# Binding a greasy helix beside a polar strand edge

How does a small protein cover hydrophobic side chains while also satisfying the backbone next to them? The first job calls for close nonpolar packing, the second for hydrogen bonds at the proper distance and angle. Our site posed both problems. It belongs to a Bacteroides protein of the haloacid dehalogenase superfamily, subfamily IA, variant 3, with a third motif of DD or ED.

The target sequence: MKTKLIISDFDGTLVDTKEANFQAYKEVLSHFDFLLTKEIYHQVFGMRLKEFMHYININDPFIIEQVRNMKAQIYPQYFELIRINTPLLEFIALMRLNGVKTALASTAQKDNVFNLLNHINQSQLFDLIVTGANVVKAKPDPECFLSIMAYFNCKAEETLIFEDSFVGIKAAIQSQAQYIQINKF

The starting minibinder, 88 residues long: SKLTREEVKHANMREVFESQGLDTKDPETIDNLLLTEVKGVEKGLSNDELVEELKKTVRKLLKRQGKPVEEEDVEDIAEHIVDKLFKD

Backbone model:
Amino acid sequence: MKTKLIISDFDGTLVDTKEANFQAYKEVLSHFDFLLTKEIYHQVFGMRLKEFMHYININDPFIIEQVRNMKAQIYPQYFELIRINTPLLEFIALMRLNGVKTALASTAQKDNVFNLLNHINQSQLFDLIVTGANVVKAKPDPECFLSIMAYFNCKAEETLIFEDSFVGIKAAIQSQAQYIQINKF
Amino acid sequence: SKLTREEVKHANMREVFESQGLDTKDPETIDNLLLTEVKGVEKGLSNDELVEELKKTVRKLLKRQGKPVEEEDVEDIAEHIVDKLFKD
């Protein structure tokens, strides 16, 4: 059955933002007399900001909010460090030009997703963008994928999902769609 | 174990790749398959011509991964990709 819908995750699937995030946080935290090393960042990678700050003994909520705001301002300066999954990007763009519906399913903040898509000149790559705020149940629950399929009136067998994470792959399996795991790029 | 041709028709793309010998955890596997598809469509290849280009890529991947290069496995993978992505 011909594919009519492609759903892609963002971080770890279409873009690798790890180095850009590290350098942004390293710069921000230097203003608070904390030297962020790659070894420390490896331990906190994937944590929410509060958990990350707690891990490095920053517990003052005013400082944590300052870190959040400063990182948001500085992060675009490091966008050149972001690696792009060029084979996947070109494939999605080609399939969209051939009438396939395209969607992004990301847990990232909406503004970060749009800013980065604009930076890589791909603001038109996806017909629908779903972020964490758009769903009640997070991965590994398949809700985000099933809601996108319903939006386009596409069956699971007509849908191809690209994901990198264990929880994302589990959600893709439970959706019954076709799926491909992305590892490195 | 390998899937039969009838089983391939109904299997998930990942199952077909893995059962027919491709290591899908190797990022070169997916990258090269996607790039072959992109380049083939940009050149205006027919579905049959795209199958032949994908077979070349699959043979190369199996060889690099130290896997047997069996023509039936190569064809199963290439035909499944074209059937799922492009064939009405």
């Amino acid at each position: 059955m011909k594919t009519k819908l492609i759903i892609s995750d963002f971080d770890g699937t279409l873009v690798d933002t790890k180095e850009a995030n590290f350098q942004a946080y390293k710069e921000v935290l230097s203003h608070f007399d904390f030297l962020l090393t790659k070894e420390i960042y490896h331990q906190v990678f994937g944590m929410r900001l509060k958990e990350f700050m707690h891990y490095i003994n920053i517990n003052d909520p005013f400082i944590i909010e300052q870190v959040r705001n400063m990182k948001a301002q500085i992060y675009p300066q490091y966008f050149e460090l972001i690696r792009i999954n060029t084979p996947l990007l070109e494939f999605i763009a080609l399939m969209r030009l051939n009438g396939v519906k395209t969607a992004l399913a990301s847990t990232a903040q909406k503004d970060n997703v749009f800013n980065l898509l604009n930076h890589i000149n791909q603001s038109q790559l996806f017909d629908l963008i779903v972020t964490g705020a758009n769903v009640v149940k997070a991965k590994p629950d398949p809700e985000c994928f099933l809601s996108i399929m319903a939006y386009f009136n596409c069956k699971a067998e007509e849908t191809l999902i690209f994901e990198d994470s264990f929880v994302g792959i589990k959600a893709a399996i439970q959706s019954q769609a076709q799926y491909i795991q992305i590892n490195k790029f | 174990s390998k899937l039969t041709r009838e089983e391939v028709k109904h299997a998930n793309m990942r199952e077909v790749f893995e059962s027919q010998g491709l290591d899908t955890k190797d990022p070169e596997t997916i990258d090269n398959l996607l790039l072959t598809e992109v380049k083939g469509v940009e050149k205006g290849l027919s579905n049959d011509e795209l199958v032949e280009e994908l077979k070349k890529t699959v043979r190369k991947l199996l060889k690099r991964q130290g896997k047997p290069v069996e023509e039936e496995d190569v064809e199963d993978i290439a035909e499944h990709i074209v059937d799922k992505l492009f064939k009405d």

Every structure and outcome here was computed, and no measured affinity stands behind any of them.

In the starting model, binder helix 3 lay across the target helix bearing Pro87, Leu88, Phe91 and Leu94. Binder residues 12 to 14 ran along the target strand around Tyr179, and helix 5 reached target Thr3, Phe91 and Met95. A script chose the replacements, and each variant was compared with the best design so far, the incumbent.

## The strand edge and the helical face

Met13Asn, in binder helix 2, appeared to impair predicted binding severely. The methionine had made a backbone hydrogen bond to target Gln178, whereas the variant could not be placed on the target with confidence. Asparagine offers the same backbone, so the likely trouble was a short, polar side chain in largely nonpolar surroundings.

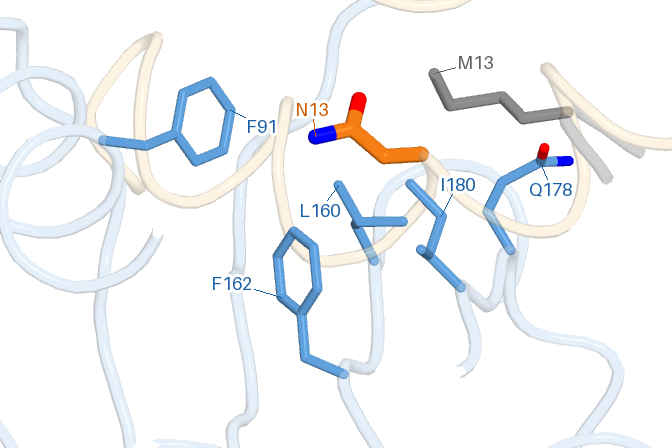
Met13Asn is overlaid on the earlier pose near target Leu160, Gln178 and Ile180, with the old side chain gray, the new one orange and target residues blue. These views use one predicted model apiece and draw its polar contacts as dashes; a bond that most other predictions lack is treated as absent in the text.

Given Glu37Asp, in helix 3, the variant was expected to fall far short of the incumbent. The glutamate had rested against target Phe91, and with aspartate no reliable complex emerged. The replacement kept the charge but drew it one methylene closer to the backbone. That placement may have been awkward, although the contacts did not establish a cause.

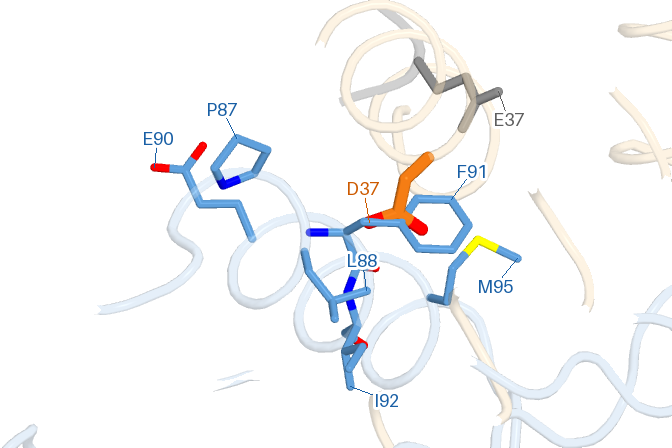
Glu37Asp is superimposed on the earlier pose beside target Pro87, Glu90 and Phe91.

The modelled interaction between the target and the Glu42Arg variant benefited. The original glutamate, also in helix 3, had no lasting partner, while arginine formed a salt bridge with target Glu90. Putting a long, positive side chain near that carboxylate plausibly turned repulsion into attraction. This variant became the incumbent, and Arg42 was carried forward.

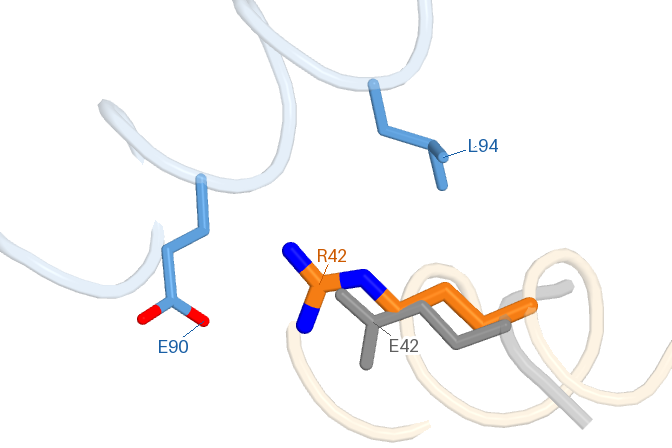
Glu42Arg is shown with target Glu90 and Leu94.

## The tail and the charged rim

The Lys87Gln variant, altered in the binder's tail, showed greatly reduced binding in the prediction. Lysine had only grazed target Met1 and Lys2, and glutamine still grazed Lys2. Elsewhere, binder Lys25 gained a backbone hydrogen bond to target Asn183, and binder Leu85 reached target Met95. These contacts did not account for the loss, and Lys87 stayed.

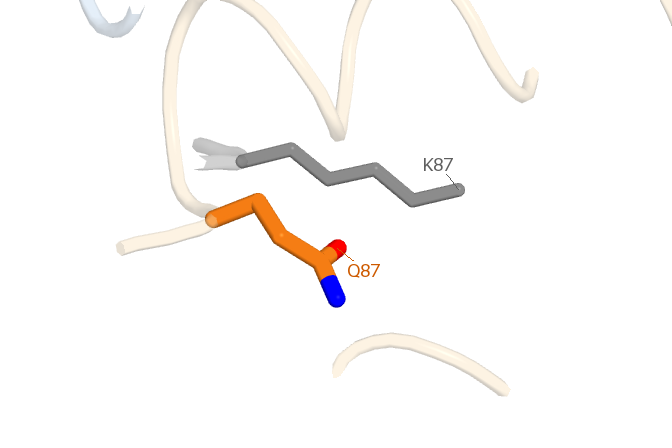
Lys87Gln is shown with no target residue near enough to draw.

The binder with Arg42Gly was predicted to bind far less avidly than the incumbent. Glycine removed the side chain that had paired with target Glu90, and the binding arrangement became uncertain. The starting design had docked without that salt bridge, so glycine's flexibility may have added a cost at this point in helix 3.

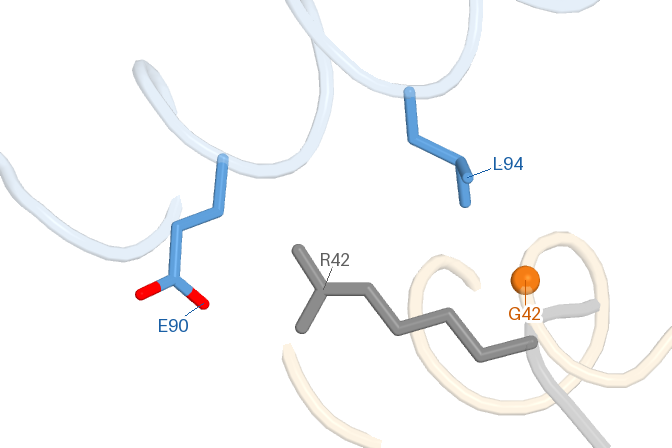
Arg42Gly is laid over the earlier pose next to target Glu90 and Leu94.

Asp88Asn, at the binder's C terminus, appeared to weaken computed binding sharply. The aspartate had formed a salt bridge with target Lys2 in the starting model but only brushed it in the incumbent. The neutral amide gave no dependable placement. Lost charge attraction may have contributed, though so faint a contact hardly explained so large an effect.

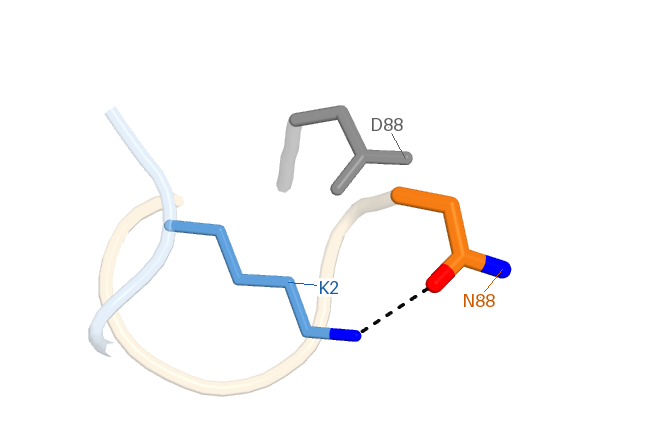
Asp88Asn is shown beside target Lys2.

## Helices 2 and 3 and the binder's loops

Given Arg14Gln, in helix 2, the variant was expected to surpass the incumbent in binding the target. Arginine had lain against target Tyr179 and Gln181 and hydrogen-bonded to the latter. Glutamine kept the Tyr179 packing and bonded to the backbone of Gln181. A shorter, neutral amide, able both to donate and to accept hydrogen bonds, may have suited the strand better. The new incumbent carried Gln14 together with Arg42.

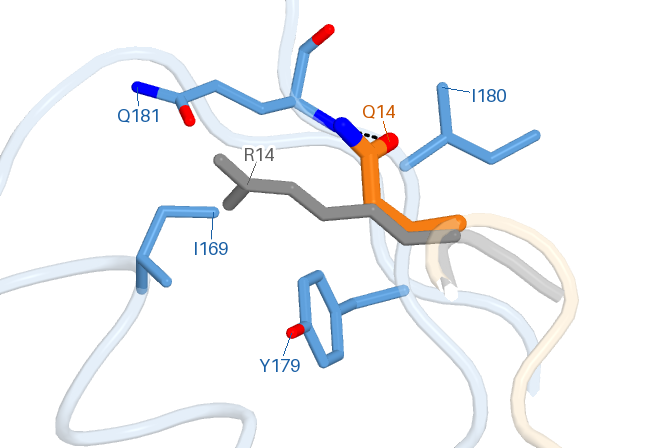
Arg14Gln is shown among target Ile169, Tyr179, Ile180 and Gln181.

The predicted interaction between the target and the Glu37Gly variant was essentially unaffected. In this incumbent the glutamate merely skimmed target Phe91 and Leu94, and glycine made no persistent contact. Binder Phe86 picked up target Phe91, while binder Leu34 lost target Pro87. Since the whole side chain was dispensable here, lost packing seemed a poor explanation for the aspartate result, although that had come in an earlier background. Glu37 was retained.

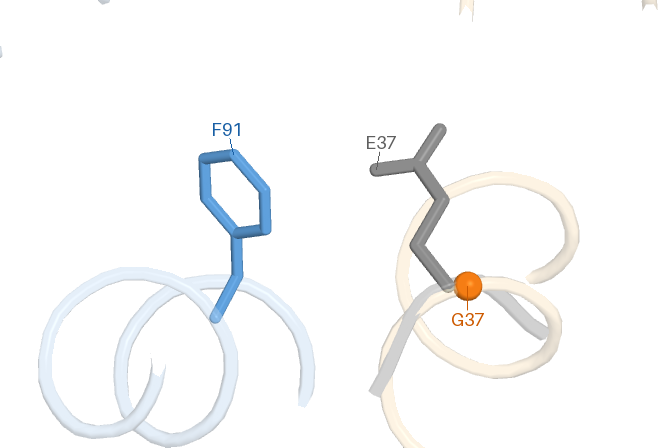
Glu37Gly is shown next to target Phe91.

The Asn12Ile variant showed much poorer predicted binding. From the loop before helix 2, asparagine had hydrogen-bonded to the backbone of target Ala177 and Tyr179 while nestling against Gln178 and Tyr179. With isoleucine, the model found no convincing complex. A branched hydrocarbon side chain cannot form hydrogen bonds, so the replacement probably removed an anchor on the strand.

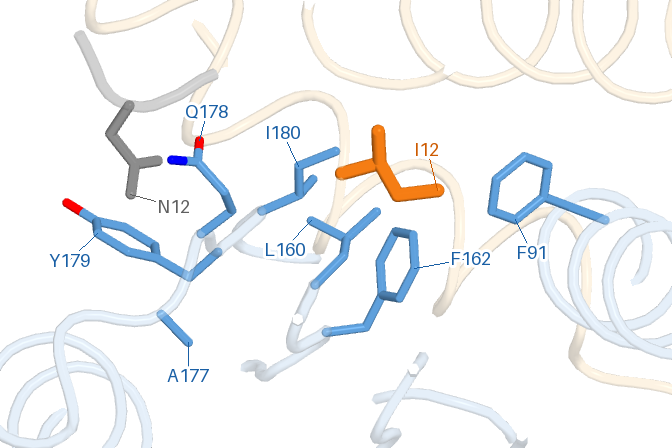
Asn12Ile is overlaid on the earlier pose near target Ala177, Gln178 and Tyr179.

The binder with Lys87Trp was expected to bind about as avidly as the incumbent. Tryptophan kept the tail's glancing contact with target Lys2 and added an equally light one with Asn98. A large aromatic ring generally pays off when it is buried, and this one apparently found little to cover. The replacement was not adopted.

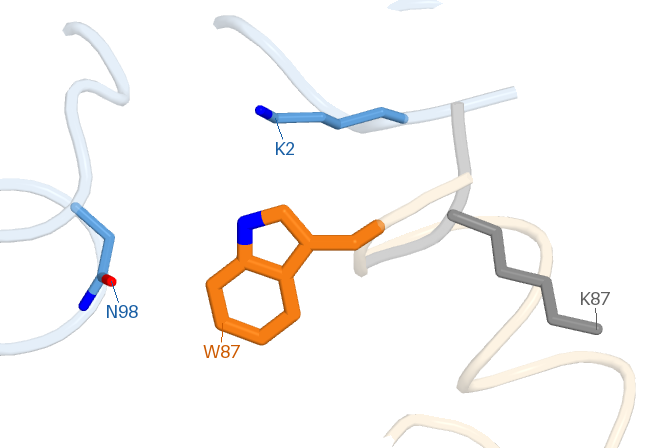
Lys87Trp is shown with target Lys2 and Asn98.

## The surface around target Leu160

Met13Tyr appeared to impair binding in the model. The incumbent's methionine leaned on target Leu160. Tyrosine preserved that contact and the backbone hydrogen bond to target Gln178, and added packing against Gln178 and Ile180, so it touched more and still fared worse. Together with the larger loss for asparagine, this suggested that the position favored a flexible, nonpolar side chain.

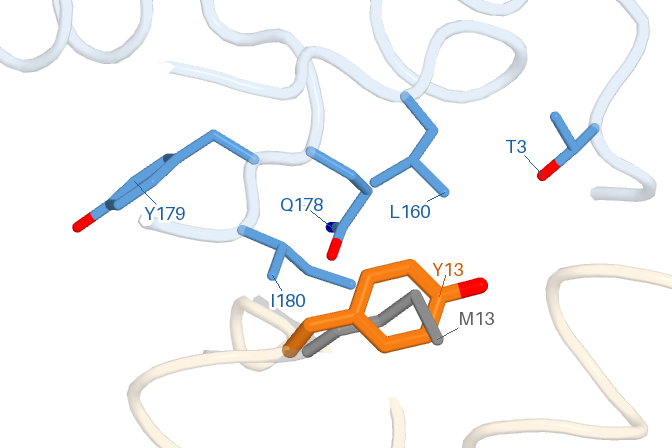
Met13Tyr is shown against target Leu160, Gln178 and Ile180.

Given Leu85Tyr, in helix 5, the variant was expected to fall short of the incumbent. Leucine had sat against target Phe91, and tyrosine extended that contact to Met95 and Leu160. Again, a wider footprint did not help. The rigid ring may have fitted less comfortably, or its hydroxyl may have been poorly satisfied among hydrophobic neighbors.

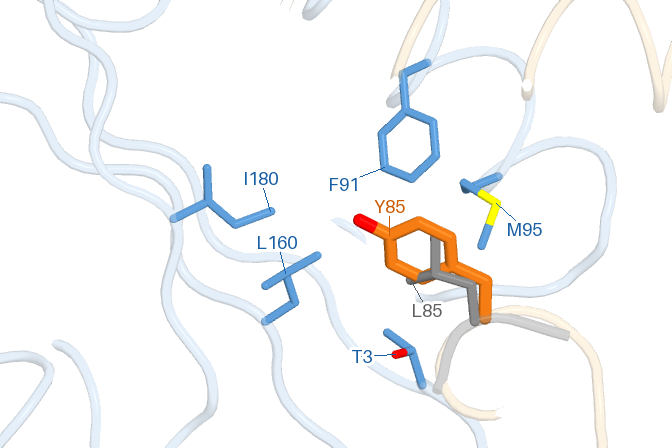
Leu85Tyr is shown among target Phe91, Met95 and Leu160.

## The margins of the interface

The computed interaction between the target and the Pro27Tyr variant suffered badly. Proline, early in helix 3, had just reached target Lys184, and tyrosine found no stable partner. The binder shifted: its Leu34 left target Pro87, and its Val38 and Arg42 lost their packing and salt bridge, respectively, with target Glu90. Proline's constrained ring may therefore have helped to set the position of the helix.

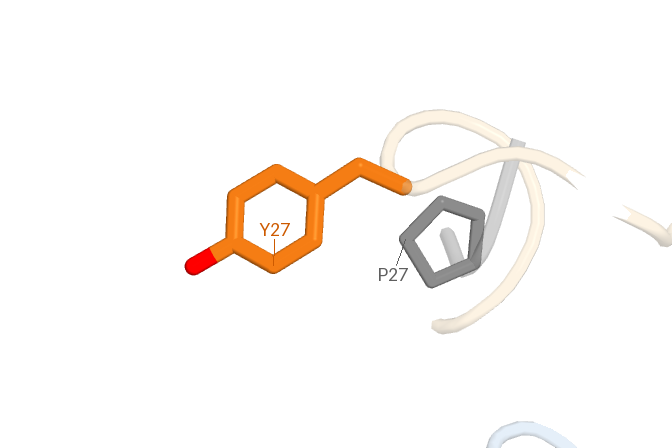
Pro27Tyr is shown with the old binder laid onto the new pose and no target residue within drawing distance.

The Val8Ile variant showed practically unchanged binding in the prediction. Neither residue, in helix 1, kept up any contact with the target. An extra methylene away from the interface presumably had little to act on, and the incumbent kept its valine.

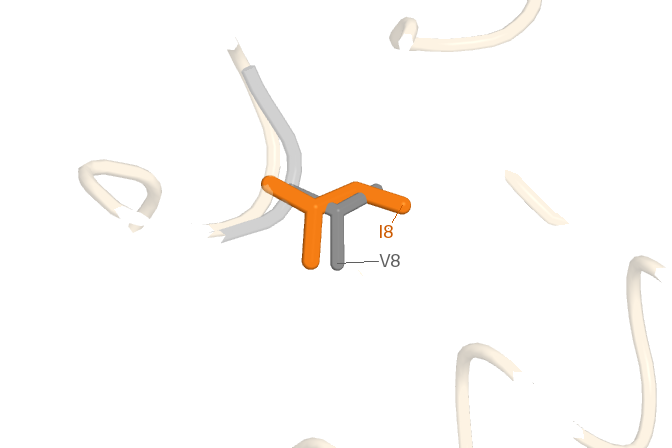
Val8Ile is shown without target residues, none being close enough to include.

The binder with Thr24His was predicted to bind less avidly than the incumbent. In the loop before helix 3, threonine had made a backbone hydrogen bond to target Asn183. Histidine lost that bond and only brushed target Gln181 and Asn183. The likeliest reading was that the side chain influenced the loop's shape, and with it the position of the bonding backbone.

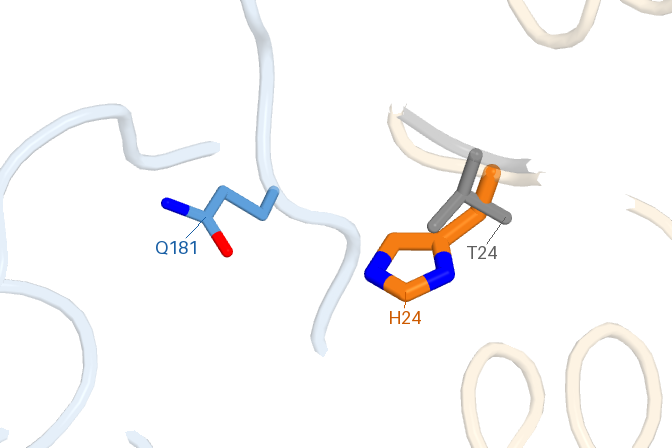
Thr24His is shown near target Gln181.

Asn12His appeared to damage predicted binding heavily. Where the loop's asparagine had bonded to the backbone of target Ala177 and Tyr179, histidine yielded no trustworthy docking. Unlike isoleucine, histidine has a side chain that can form hydrogen bonds, so polarity alone seemed insufficient. Both results pointed to the size and geometry of the small amide.

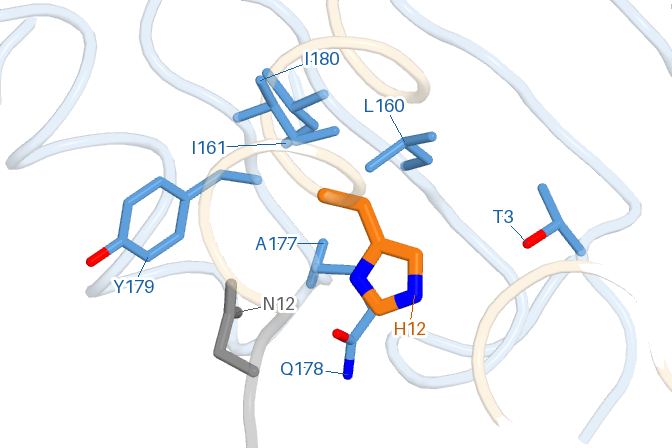
Asn12His is superimposed on the earlier pose beside target Ala177, Gln178 and Tyr179.

The modelled interaction between the target and the Ala11Ser variant was little affected. Alanine and serine each made only slight contact with target Gln178, and the new hydroxyl gained no hydrogen bond across the interface. This loop position seemed more forgiving than its neighbor, binder Asn12. Alanine remained.

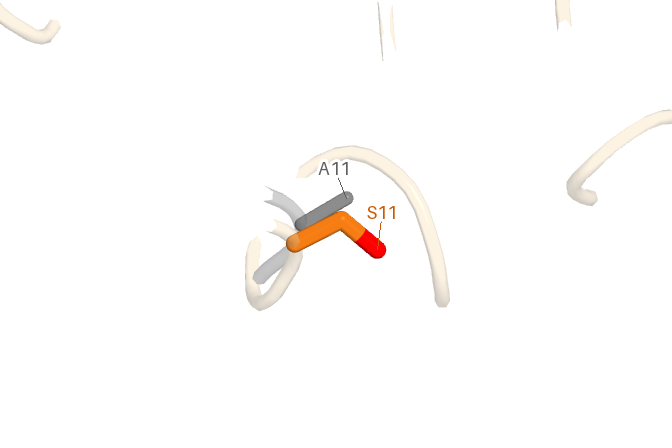
Ala11Ser is shown with no target residue in drawing range.

The Lys87Arg variant showed about the same predicted binding as the incumbent and was not kept. Both side chains lay at the fringe of target Lys2. It would be tempting to credit the conserved charge, but neutral tryptophan had also been tolerated in the tail. The large loss with glutamine, seen in an earlier incumbent, remained unexplained.

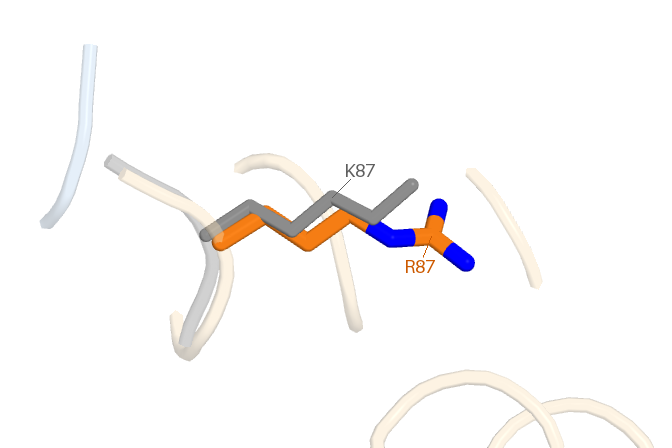
Lys87Arg is shown with no target residue close enough to appear.

## The interface as a whole

The best design combined Glu42Arg and Arg14Gln, and its predicted binding was far better than that of the starting design. Its interface was modelled with confidence.

Its sequence: SKLTREEVKHANMQEVFESQGLDTKDPETIDNLLLTEVKGVRKGLSNDELVEELKKTVRKLLKRQGKPVEEEDVEDIAEHIVDKLFKD

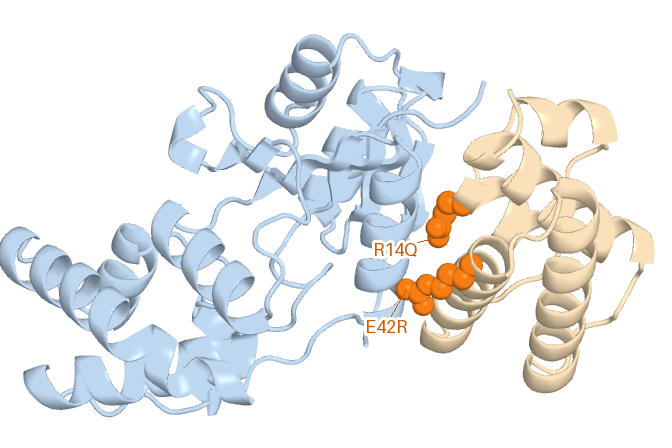
The whole final complex is shown with the target pale blue, the binder pale orange and the side chains that differ from the start as orange spheres.

So what did this target want? Along its strand, the predictions favored amides that bond to the backbone, binder Asn12 and Gln14, with flexible Met13 between them on target Leu160. Binder Thr24 and Lys84 added backbone hydrogen bonds to target Asn183 and Thr3, respectively.

On the helical face, the favored model placed binder Leu34 against target Pro87, Leu88, Phe91 and Phe162. Binder Ile30, Asp31, Leu35, Val38, Val41 and Phe86 extended this mostly nonpolar footprint, although neither they nor Leu34 were varied. The predictions preferred leucine to tyrosine at binder position 85, and a long, positive side chain at 42, opposite target Glu90.

They argued against replacing binder Asn12, putting a short polar residue or tyrosine at 13, or putting aromatic rings in place of Thr24 and Pro27. For less clear reasons, they also disfavored aspartate at 37, glutamine at 87 and asparagine at 88. Overall, the predictions favored matched charge and well-placed hydrogen bonds around a hydrophobic core, and gave no reward for bulk alone.